Student: The target is the bacterial bacillithiol system redox-active protein YtxJ: MPEWKRIVSKEELSALLTRSAEQPVLLFKHSTRCPISAEACREAEAYLSQTPNEQVTYGLIYVVEDREISNEAADKLRVKHESPQAILVKNGQAVWNTSHSRITADALEEVLSN

The starting antibody Fv, numbered sequentially along each chain, is: VH: QVQLQESGPGLVKPSETLSLTCTVSGFSISNDSLHWVRQAPGKGLEWLGVISGGGQTIYNTPFTSRLTISVDTSKNQFSLKLSSVTAADTAVYYCARHGFIDSWHWGQGTLVTVSS VL: EIVLTQSPDFQSVTPKEKVTITCRASQSVGRLLHWYQQKPDQSPKLLIKHRRKLESGIPSRFSGSGSGTDFTLTINSLEAEDAATYYCQQDKSDKVTFGQGTKLEIK

Predicted structure:
């Protein structure tokens, strides 16, 4: 079963972006200060608890505690920071993102089914 | 391993404040949400409120004037205070945690009786 | 507020029978519906999360289905230790709610 893995360094983020050429990476930005982020977390967990795409790597960024990593992701992927935010990365590039209440288990399943 | 343990006095007099502590381990208190739930004898589960990892609270509507939920991250503890209690507040009180990585985990519960 | 209504409130059942409990939400909860088992003097035990995912250690005779507003917990070939009260719970809203409970007793 795939699981969310917290990204705790810029080096780890960079390694994931590089490996996204072989296996897509879904990044999830979470704020412990935001109730909307808590709902999005429950939706993301609901997606993983079912039949998630096992060919995707699932990375978690805590935007408050790990702000430098969150900023690095926005800079490298050229995606305006939002919280909560989900970003799909292929070949080192963001190919899809969504934020706030649009992050649902159905949305994740739709974008990750292939 | 995630563990939650409720503690506090088992007997509280009417009109006083019920005060409980939930001591937690196995997760980062600042990253998860902690809920308080109670169950009156022979009744169903009643959600009281939640405190987020950032200290934000949301209370169930009937309790907004009497309930305070707080967190002390240095002690890995969450607290519940319910003021002006009556016999209707007699219940088993549970703390329960919902984290991003894990699903719901519950404490064992502690019975609080409101009686003269 | 999202109200969860369970049916039935109570059922007396014979071992080996199939038991079905329903939970209806007053508005859509998507996949964010969970099922708990509670035995006397115990805390609630999570059986099924996110409508249909069995928790570790839960027997395969338990299953869940549904989405949106209508959800079902099924016990295939009921066993004596399944006598308990069952609750559904939604956490789609930041204000969590529970169904009123369904008590199962063994004949």
């Amino acid at each position: 079963m795939p699981e969310w893995k917290r990204i705790v360094s810029k080096e780890e983020l960079s390694a994931l972006l590089t490996r996204s050429a072989e296996q897509p990476v879904l990044l999830f930005k979470h704020s412990t200060r935001c109730p909307i982020s808590a709902e999005a977390c429950r939706e993301a967990e609901a997606y993983l608890s079912q039949t998630p795409n096992e060919q995707v790597t699932y990375g978690l960024i805590y935007v408050v505690e790990d702000r430098e990593i969150s900023n690095e992701a926005a800079d490298k992927l050229r995606v305006k920071h939002e919280s909560p935010q989900a970003i799909l990365v292929k070949n080192g590039q963001a190919v899809w993102n969504t934020s706030h209440s649009r992050i649902t288990a159905d949305a994740l399943e739709e974008v990750l089914s292939n | 391993q995630v563990q939650l343990q409720e503690s506090g006095p088992g007997l509280v007099k009417p009109s006083e404040t019920l005060s409980l502590t939930c001591t937690v381990s196995g997760f980062s208190i600042s990253n998860d949400s902690l809920h308080w739930v109670r169950q009156a004898p022979g009744k169903g589960l009643e959600w009281l409120g939640v405190i987020s990892g950032g200290g934000q609270t949301i209370y169930n509507t009937p309790f907004t004037s009497r309930l305070t939920i707080s967190v002390d991250t240095s002690k890995n503890q969450f607290s519940l205070k319910l003021s002006s209690v009556t016999a209707a507040d007699t219940a088993v009180y549970y703390c329960a945690r919902h984290g991003f990585i894990d699903s719901w985990h519950w404490g064992q519960g502690t019975l609080v009786t409101v009686s003269s | 507020e999202i109200v969860l209504t369970q049916s039935p409130d109570f059922q007396s059942v014979t071992p080996k029978e199939k038991v079905t409990i329903t939970c209806r939400a007053s508005q859509s909860v998507g996949r964010l519906l969970h099922w708990y088992q509670q035995k006397p003097d115990q805390s609630p035990k999570l059986l099924i999360k996110h409508r249909r995912k069995l928790e570790s250690g839960i027997p395969s005779r338990f299953s869940g289905s549904g989405s949106g507003t209508d959800f079902t917990l099924t016990i295939n070939s009921l066993e004596a230790e399944d006598a308990a009260t069952y609750y559904c719970q939604q956490d789609k809203s930041d204000k969590v709610t529970f169904g009123q409970g369904t008590k199962l007793e063994i004949k």

Tutor: All structures and outcomes here are computed predictions, with no binding measurements behind them.

Student: How does predicted affinity change with light R31N?

Tutor: Predicted affinity falls sharply. Light Arg31, in CDR-L1, rests against target Ala105 and forms salt bridges with target Asp106 and Glu109. With asparagine, the binder cannot be placed reliably on the target. A short, neutral side chain probably cannot replace arginine's pairing with this acidic helix, so light Arg31 stays.

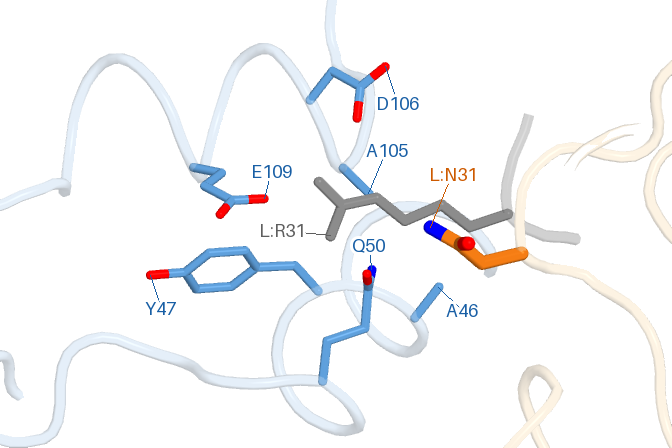
Light R31N near target Ala105, Asp106 and Glu109, with the old side chain gray, the new one orange and target residues blue. Only one of the repeated predictions is pictured each time, with dashes for its possible hydrogen bonds; the discussion ignores those that don't recur across predictions.

Student: Is the heavy N31R mutant a tighter or looser binder than the parent sequence?

Tutor: Tighter, by prediction. In CDR-H1, both side chains lie against target Thr32 and Tyr62. Arginine also comes near the like-charged target Arg6, and light Arg52 loses its hydrogen bond to target Gln50. The longer side chain may fit the surface better, but the contacts don't clearly explain the gain. The swap joins the parent sequence.

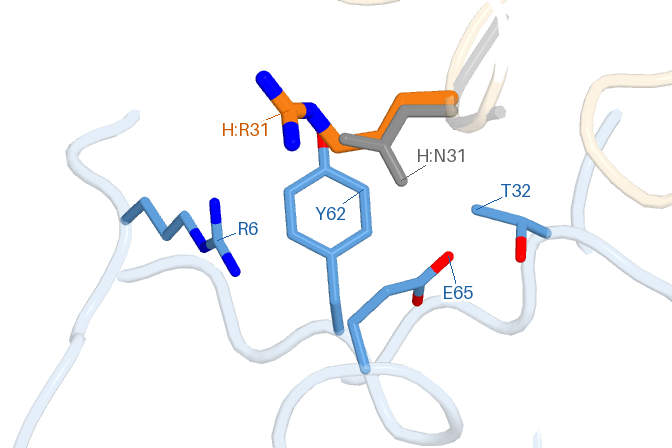
Heavy N31R with target Arg6, Thr32, Tyr62 and Glu65.

Student: Does heavy S52N leave binding better or worse?

Tutor: Better in the prediction, so it is carried forward. This CDR-H2 position only grazes target Thr32, whether it holds serine or asparagine, which leaves the improvement unexplained.

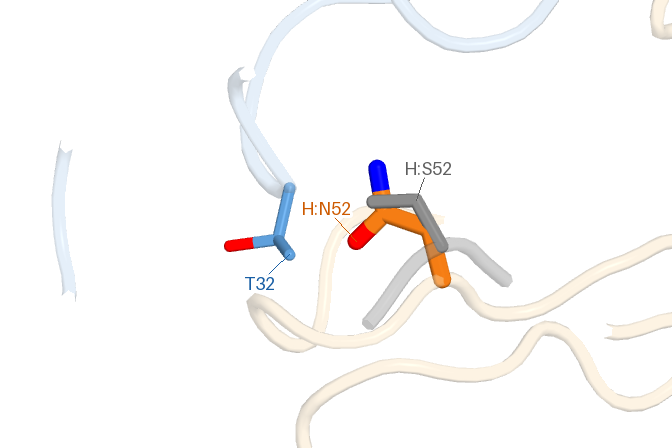
Heavy S52N with target Thr32.

Student: Would heavy F100Y be worth keeping?

Tutor: No, predicted binding declines. Heavy Phe100, in CDR-H3, nestles among target Trp4, Phe28, Cys41, Ala44, Glu45 and Leu60, a mostly hydrophobic pocket. Tyrosine instead meets target His30, Ala38 and Cys41, while heavy Ile101 picks up target Trp4. The added hydroxyl is probably costly to bury, pushing the ring elsewhere.

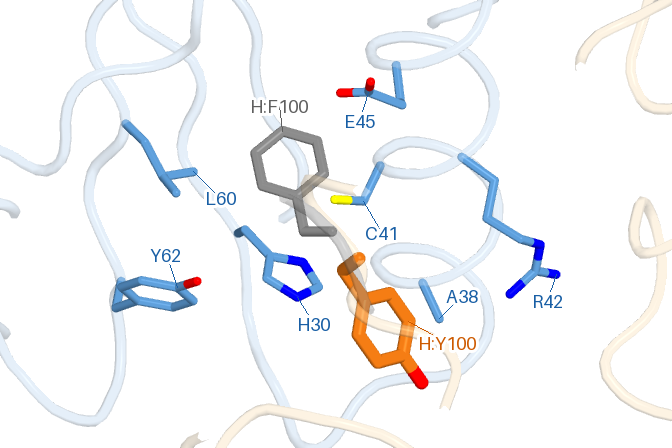
Heavy F100Y with target His30, Ala38, Cys41, Glu45 and Leu60.

Student: Does combining light R31Q and light K92W damage the interface?

Tutor: Yes, binding is expected to suffer badly. In the parent sequence, light Arg31 pairs with target Asp106 and Glu109, while light Lys92, in CDR-L3, has a salt bridge to target Glu43 and a backbone hydrogen bond with target Arg42. The mutant has no trustworthy bound arrangement. Removing positive charges that face acidic residues is a plausible cause, though the blame can't be divided. Neither swap is kept.

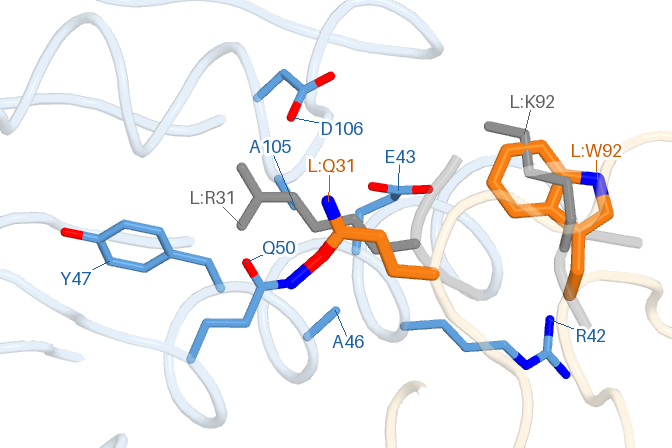
Light R31Q and light K92W with target Arg42, Glu43, Ala105 and Asp106.

Student: What happens to affinity with light R31K plus light K92V?

Tutor: Predicted affinity falls. Light Lys31 preserves the salt bridges to target Asp106 and Glu109, but leans on target Gln50 instead of Ala105. Light Val92 merely brushes target Glu39 and Arg42 and cannot pair with target Glu43, although light Ser93 gains a backbone hydrogen bond with target Arg42. Either the lost charge or the altered packing could be responsible, and both swaps are dropped.

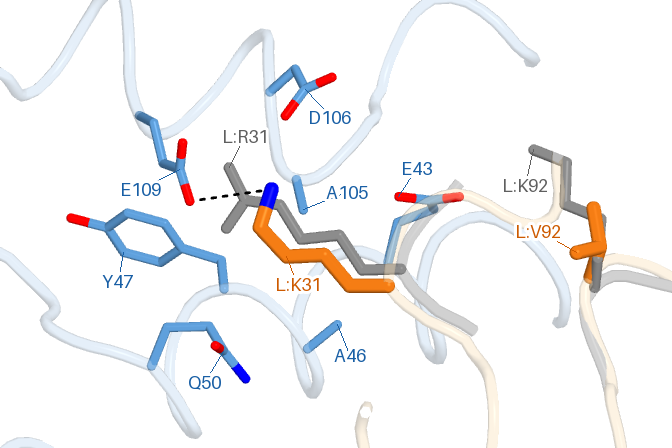
Light R31K and light K92V with target Glu43, Gln50, Ala105, Asp106 and Glu109.

Student: Is a mutant with heavy G54P and heavy I101L tighter or looser?

Tutor: Looser, as modelled. Heavy Gly54, in CDR-H2, skims target Thr32 and Arg33, and proline skims only Thr32. In CDR-H3, heavy Ile101 hardly reaches target Glu45, whereas leucine settles against target Trp4. Meanwhile, heavy Arg31 loses its packing with target Thr32. Proline may restrict a backbone that needs glycine's freedom, but its effect isn't isolated. The parent sequence stands.

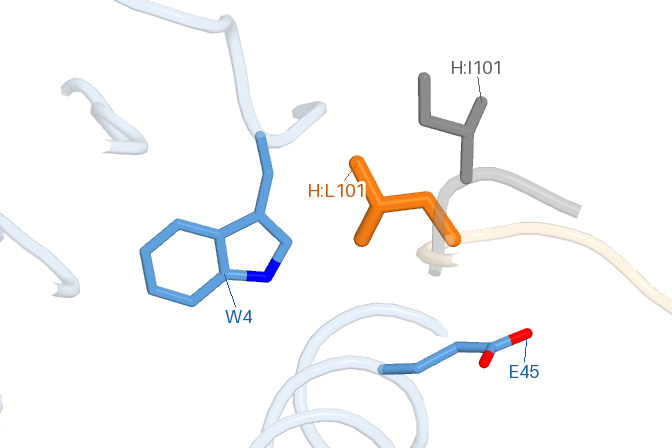
Heavy I101L with target Trp4 and Glu45.

Student: Tell me whether heavy S33Q makes binding better or worse.

Tutor: Better, according to the prediction. Heavy Ser33, in CDR-H1, has no consistent contact with the target, while glutamine reaches the helical target residue Ala38. Heavy Arg31 also gains packing with target Glu65. These additions may outweigh light Lys92 losing its backbone hydrogen bond with target Arg42 and light Asp94 approaching the like-charged target Glu39. The parent sequence takes this swap.

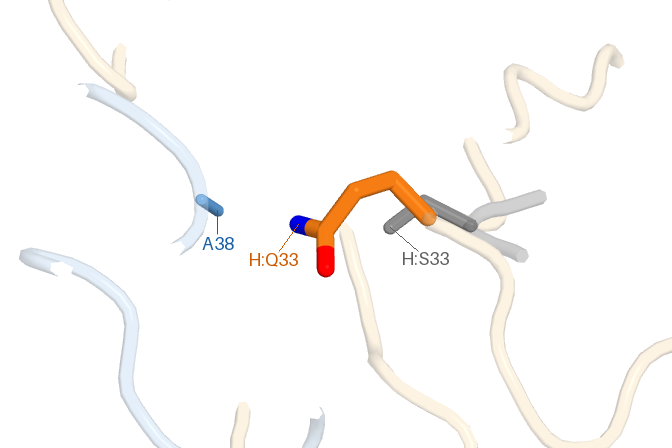
Heavy S33Q with target Ala38.

Student: Would heavy R31K together with heavy F100Q be worth adopting?

Tutor: No, computed binding declines. Heavy Lys31 stays against target Thr32 and Glu65, and near target Arg6, but loses target Tyr62. Heavy Gln100 leaves the hydrophobic pocket, hydrogen bonding to target His30 and resting on Tyr62. Light Lys92 gains a salt bridge to target Glu39 and a backbone hydrogen bond with target Arg42. The vacated pocket is a likely cost, though either swap could contribute.

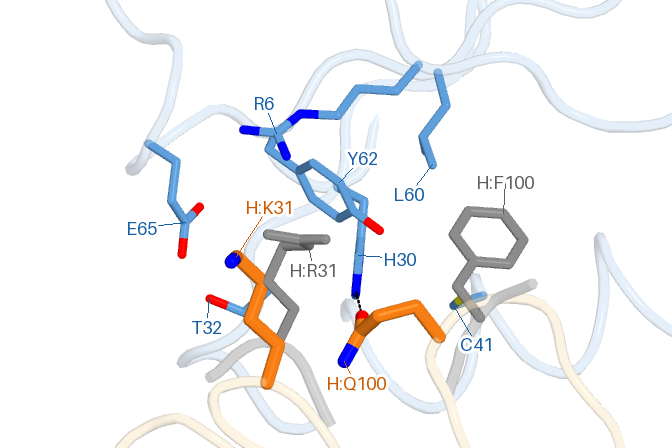
Heavy F100Q and heavy R31K with target Arg6, His30, Thr32, Leu60, Tyr62 and Glu65.

Student: Does heavy S30T harm the interface?

Tutor: No, predicted binding holds. Serine and threonine at this CDR-H1 position both make only glancing contact with target Glu65, so the extra methyl group seems to have little to do. The parent sequence keeps serine.

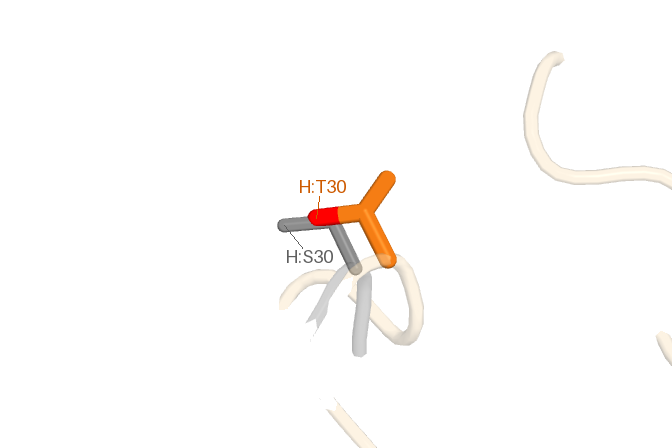
Heavy S30T, with no target residue close enough to be drawn.

Student: Describe the change in predicted affinity from heavy Q33W.

Tutor: Predicted affinity falls steeply. Tryptophan lies against target His30, whereas glutamine meets target Ala38. Heavy His98 loses both its packing with target Arg42 and its hydrogen bond to target Glu45, though light Lys92 gains a salt bridge to target Glu39. The bulky ring probably disturbs the neighboring fit along the helix. Heavy Gln33 stays.

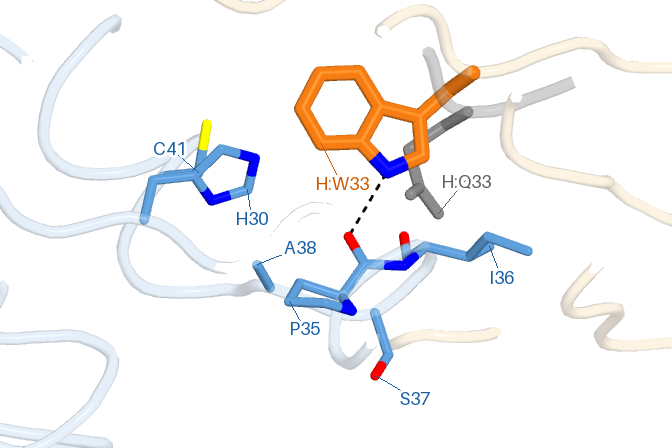
Heavy Q33W with target His30, Pro35, Ala38 and Cys41.

Student: Relative to the parent sequence, is heavy H98E tighter or looser?

Tutor: Neither; predicted affinity is about the same. In CDR-H3, heavy His98 rests on target Arg42 and hydrogen bonds to target Glu45. Glutamate trades these for a salt bridge with target Arg42, while light Asp94 loses its own bridge to that residue. The arginine seems simply to change partners, and the swap isn't kept.

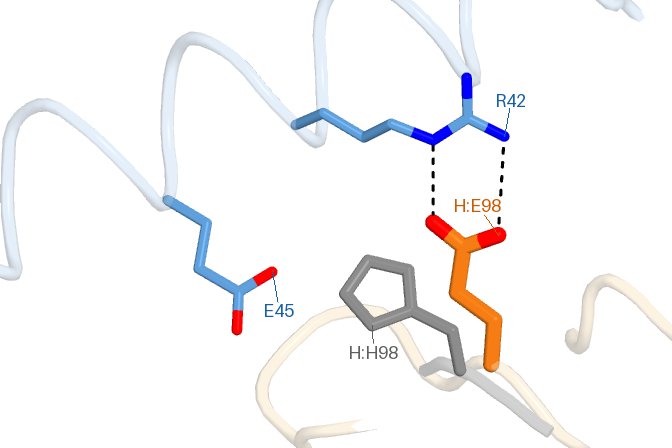
Heavy H98E with target Arg42 and Glu45.

Student: Do heavy H98Y and heavy S103G together leave binding better or worse?

Tutor: Better, as computed. Heavy Tyr98 retains histidine's packing with target Arg42 and hydrogen bond to target Glu45, and now lies against Glu45 too. Further along CDR-H3, heavy Ser103 has no persistent contact, and glycine just brushes target Glu45. Light Ser93 gains a backbone hydrogen bond with target Arg42. The larger ring may cover the helix better, and glycine may give it room, but neither earns the credit alone. Both enter the parent sequence.

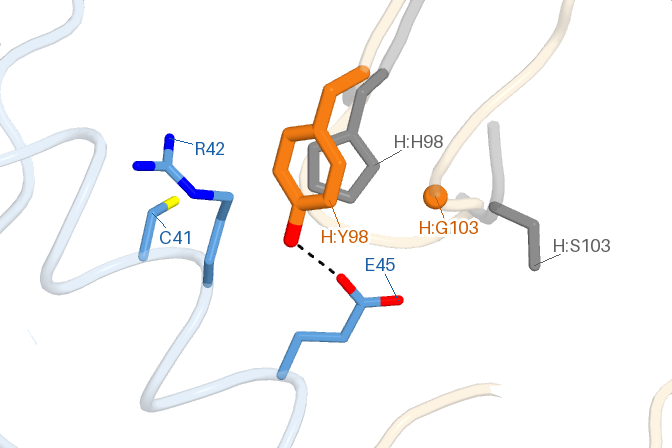
Heavy H98Y and heavy S103G with target Cys41, Arg42 and Glu45.

Student: Is light H50D a swap to keep?

Tutor: No, modelled binding declines. Light His50, in CDR-L2, sits against target Glu45, Ala46 and Ser49. Aspartate preserves the hydrogen bond to target Ser49 and the backbone hydrogen bond with target Gln50, but its packing shrinks to Ala46. Heavy Ile101 gains contact with target Trp4. That apparently fails to offset losing the ring and placing a negative charge near target Glu45.

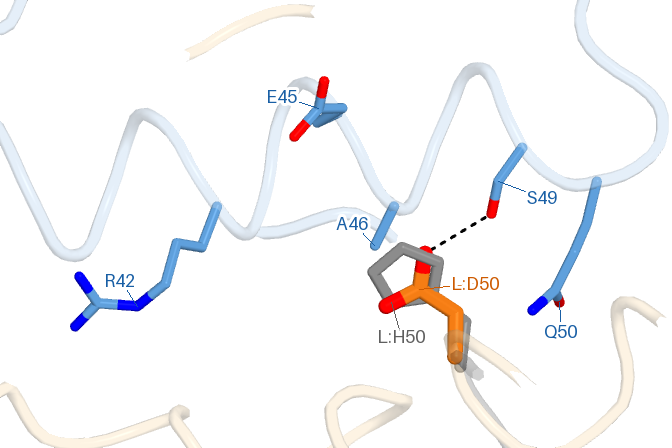
Light H50D with target Glu45, Ala46, Ser49 and Gln50.

Student: Can you tell me whether heavy R31D damages the interface?

Tutor: Yes, predicted binding suffers. Aspartate turns the like-charge encounter with target Arg6 into a salt bridge and stays against target Tyr62. However, it gives up packing with target Thr32 and Glu65, and brings its negative charge near that glutamate. Heavy Gln33 also loses target Ala38, heavy Ile58 loses target Pro35, and light Ser93 loses its backbone hydrogen bond with target Arg42. The wider fit seems to matter more than the new charge pair, so heavy Arg31 stays.

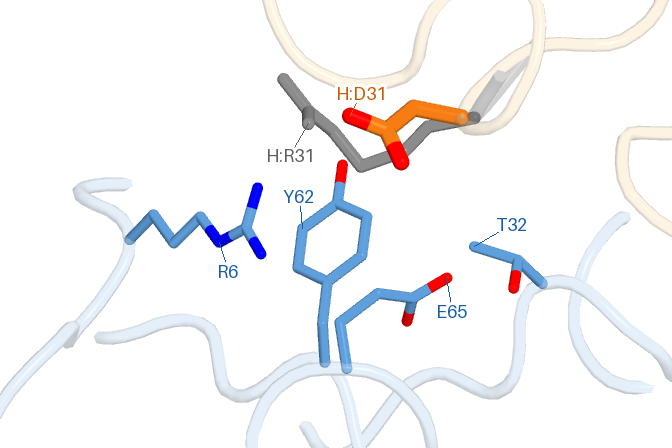
Heavy R31D with target Arg6, Thr32, Tyr62 and Glu65.

Student: Which sequence ranks highest overall?

Tutor: The one carrying heavy N31R, S33Q, S52N, H98Y and S103G, with the light chain unchanged. It is predicted to bind far better than the start, with a confidently modelled interface: VH: QVQLQESGPGLVKPSETLSLTCTVSGFSISRDQLHWVRQAPGKGLEWLGVINGGGQTIYNTPFTSRLTISVDTSKNQFSLKLSSVTAADTAVYYCARYGFIDGWHWGQGTLVTVSS VL: EIVLTQSPDFQSVTPKEKVTITCRASQSVGRLLHWYQQKPDQSPKLLIKHRRKLESGIPSRFSGSGSGTDFTLTINSLEAEDAATYYCQQDKSDKVTFGQGTKLEIK

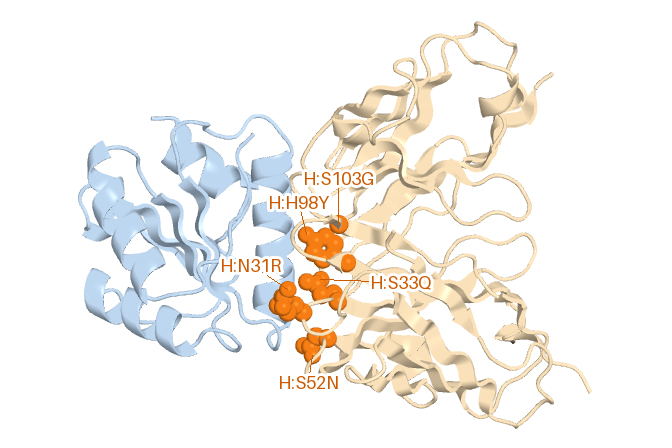
The whole final complex, with the target pale blue, the binder pale orange and side chains that differ from the start as orange spheres.

Student: What does this target want from a binder?

Tutor: The predictions favor phenylalanine at heavy 100, filling the pocket around target Trp4, Phe28 and Leu60. They favor positive charge opposite the acidic helices: light Arg31 for target Asp106 and Glu109 and, less certainly, light Lys92 for target Glu43.

Around target Arg42, the preferred design has salt bridges from light Asp91 and Asp94 and a hydrogen bond from heavy Gln33, whose slender side chain also reaches target Ala38. Rings that can hydrogen bond appear to suit target Glu45 and Ser49: heavy Tyr98, accompanied by heavy Gly103, and light His50. A long arginine at heavy 31 spans target Thr32, Tyr62 and Glu65, and asparagine is preferred at heavy 52 for no evident reason.

The predictions discourage polar groups at heavy 100, loss of charge at light 31, tryptophan's bulk at heavy 33, and aspartate at heavy 31 or light 50. They also favor weighing any new salt bridge against the contacts it displaces.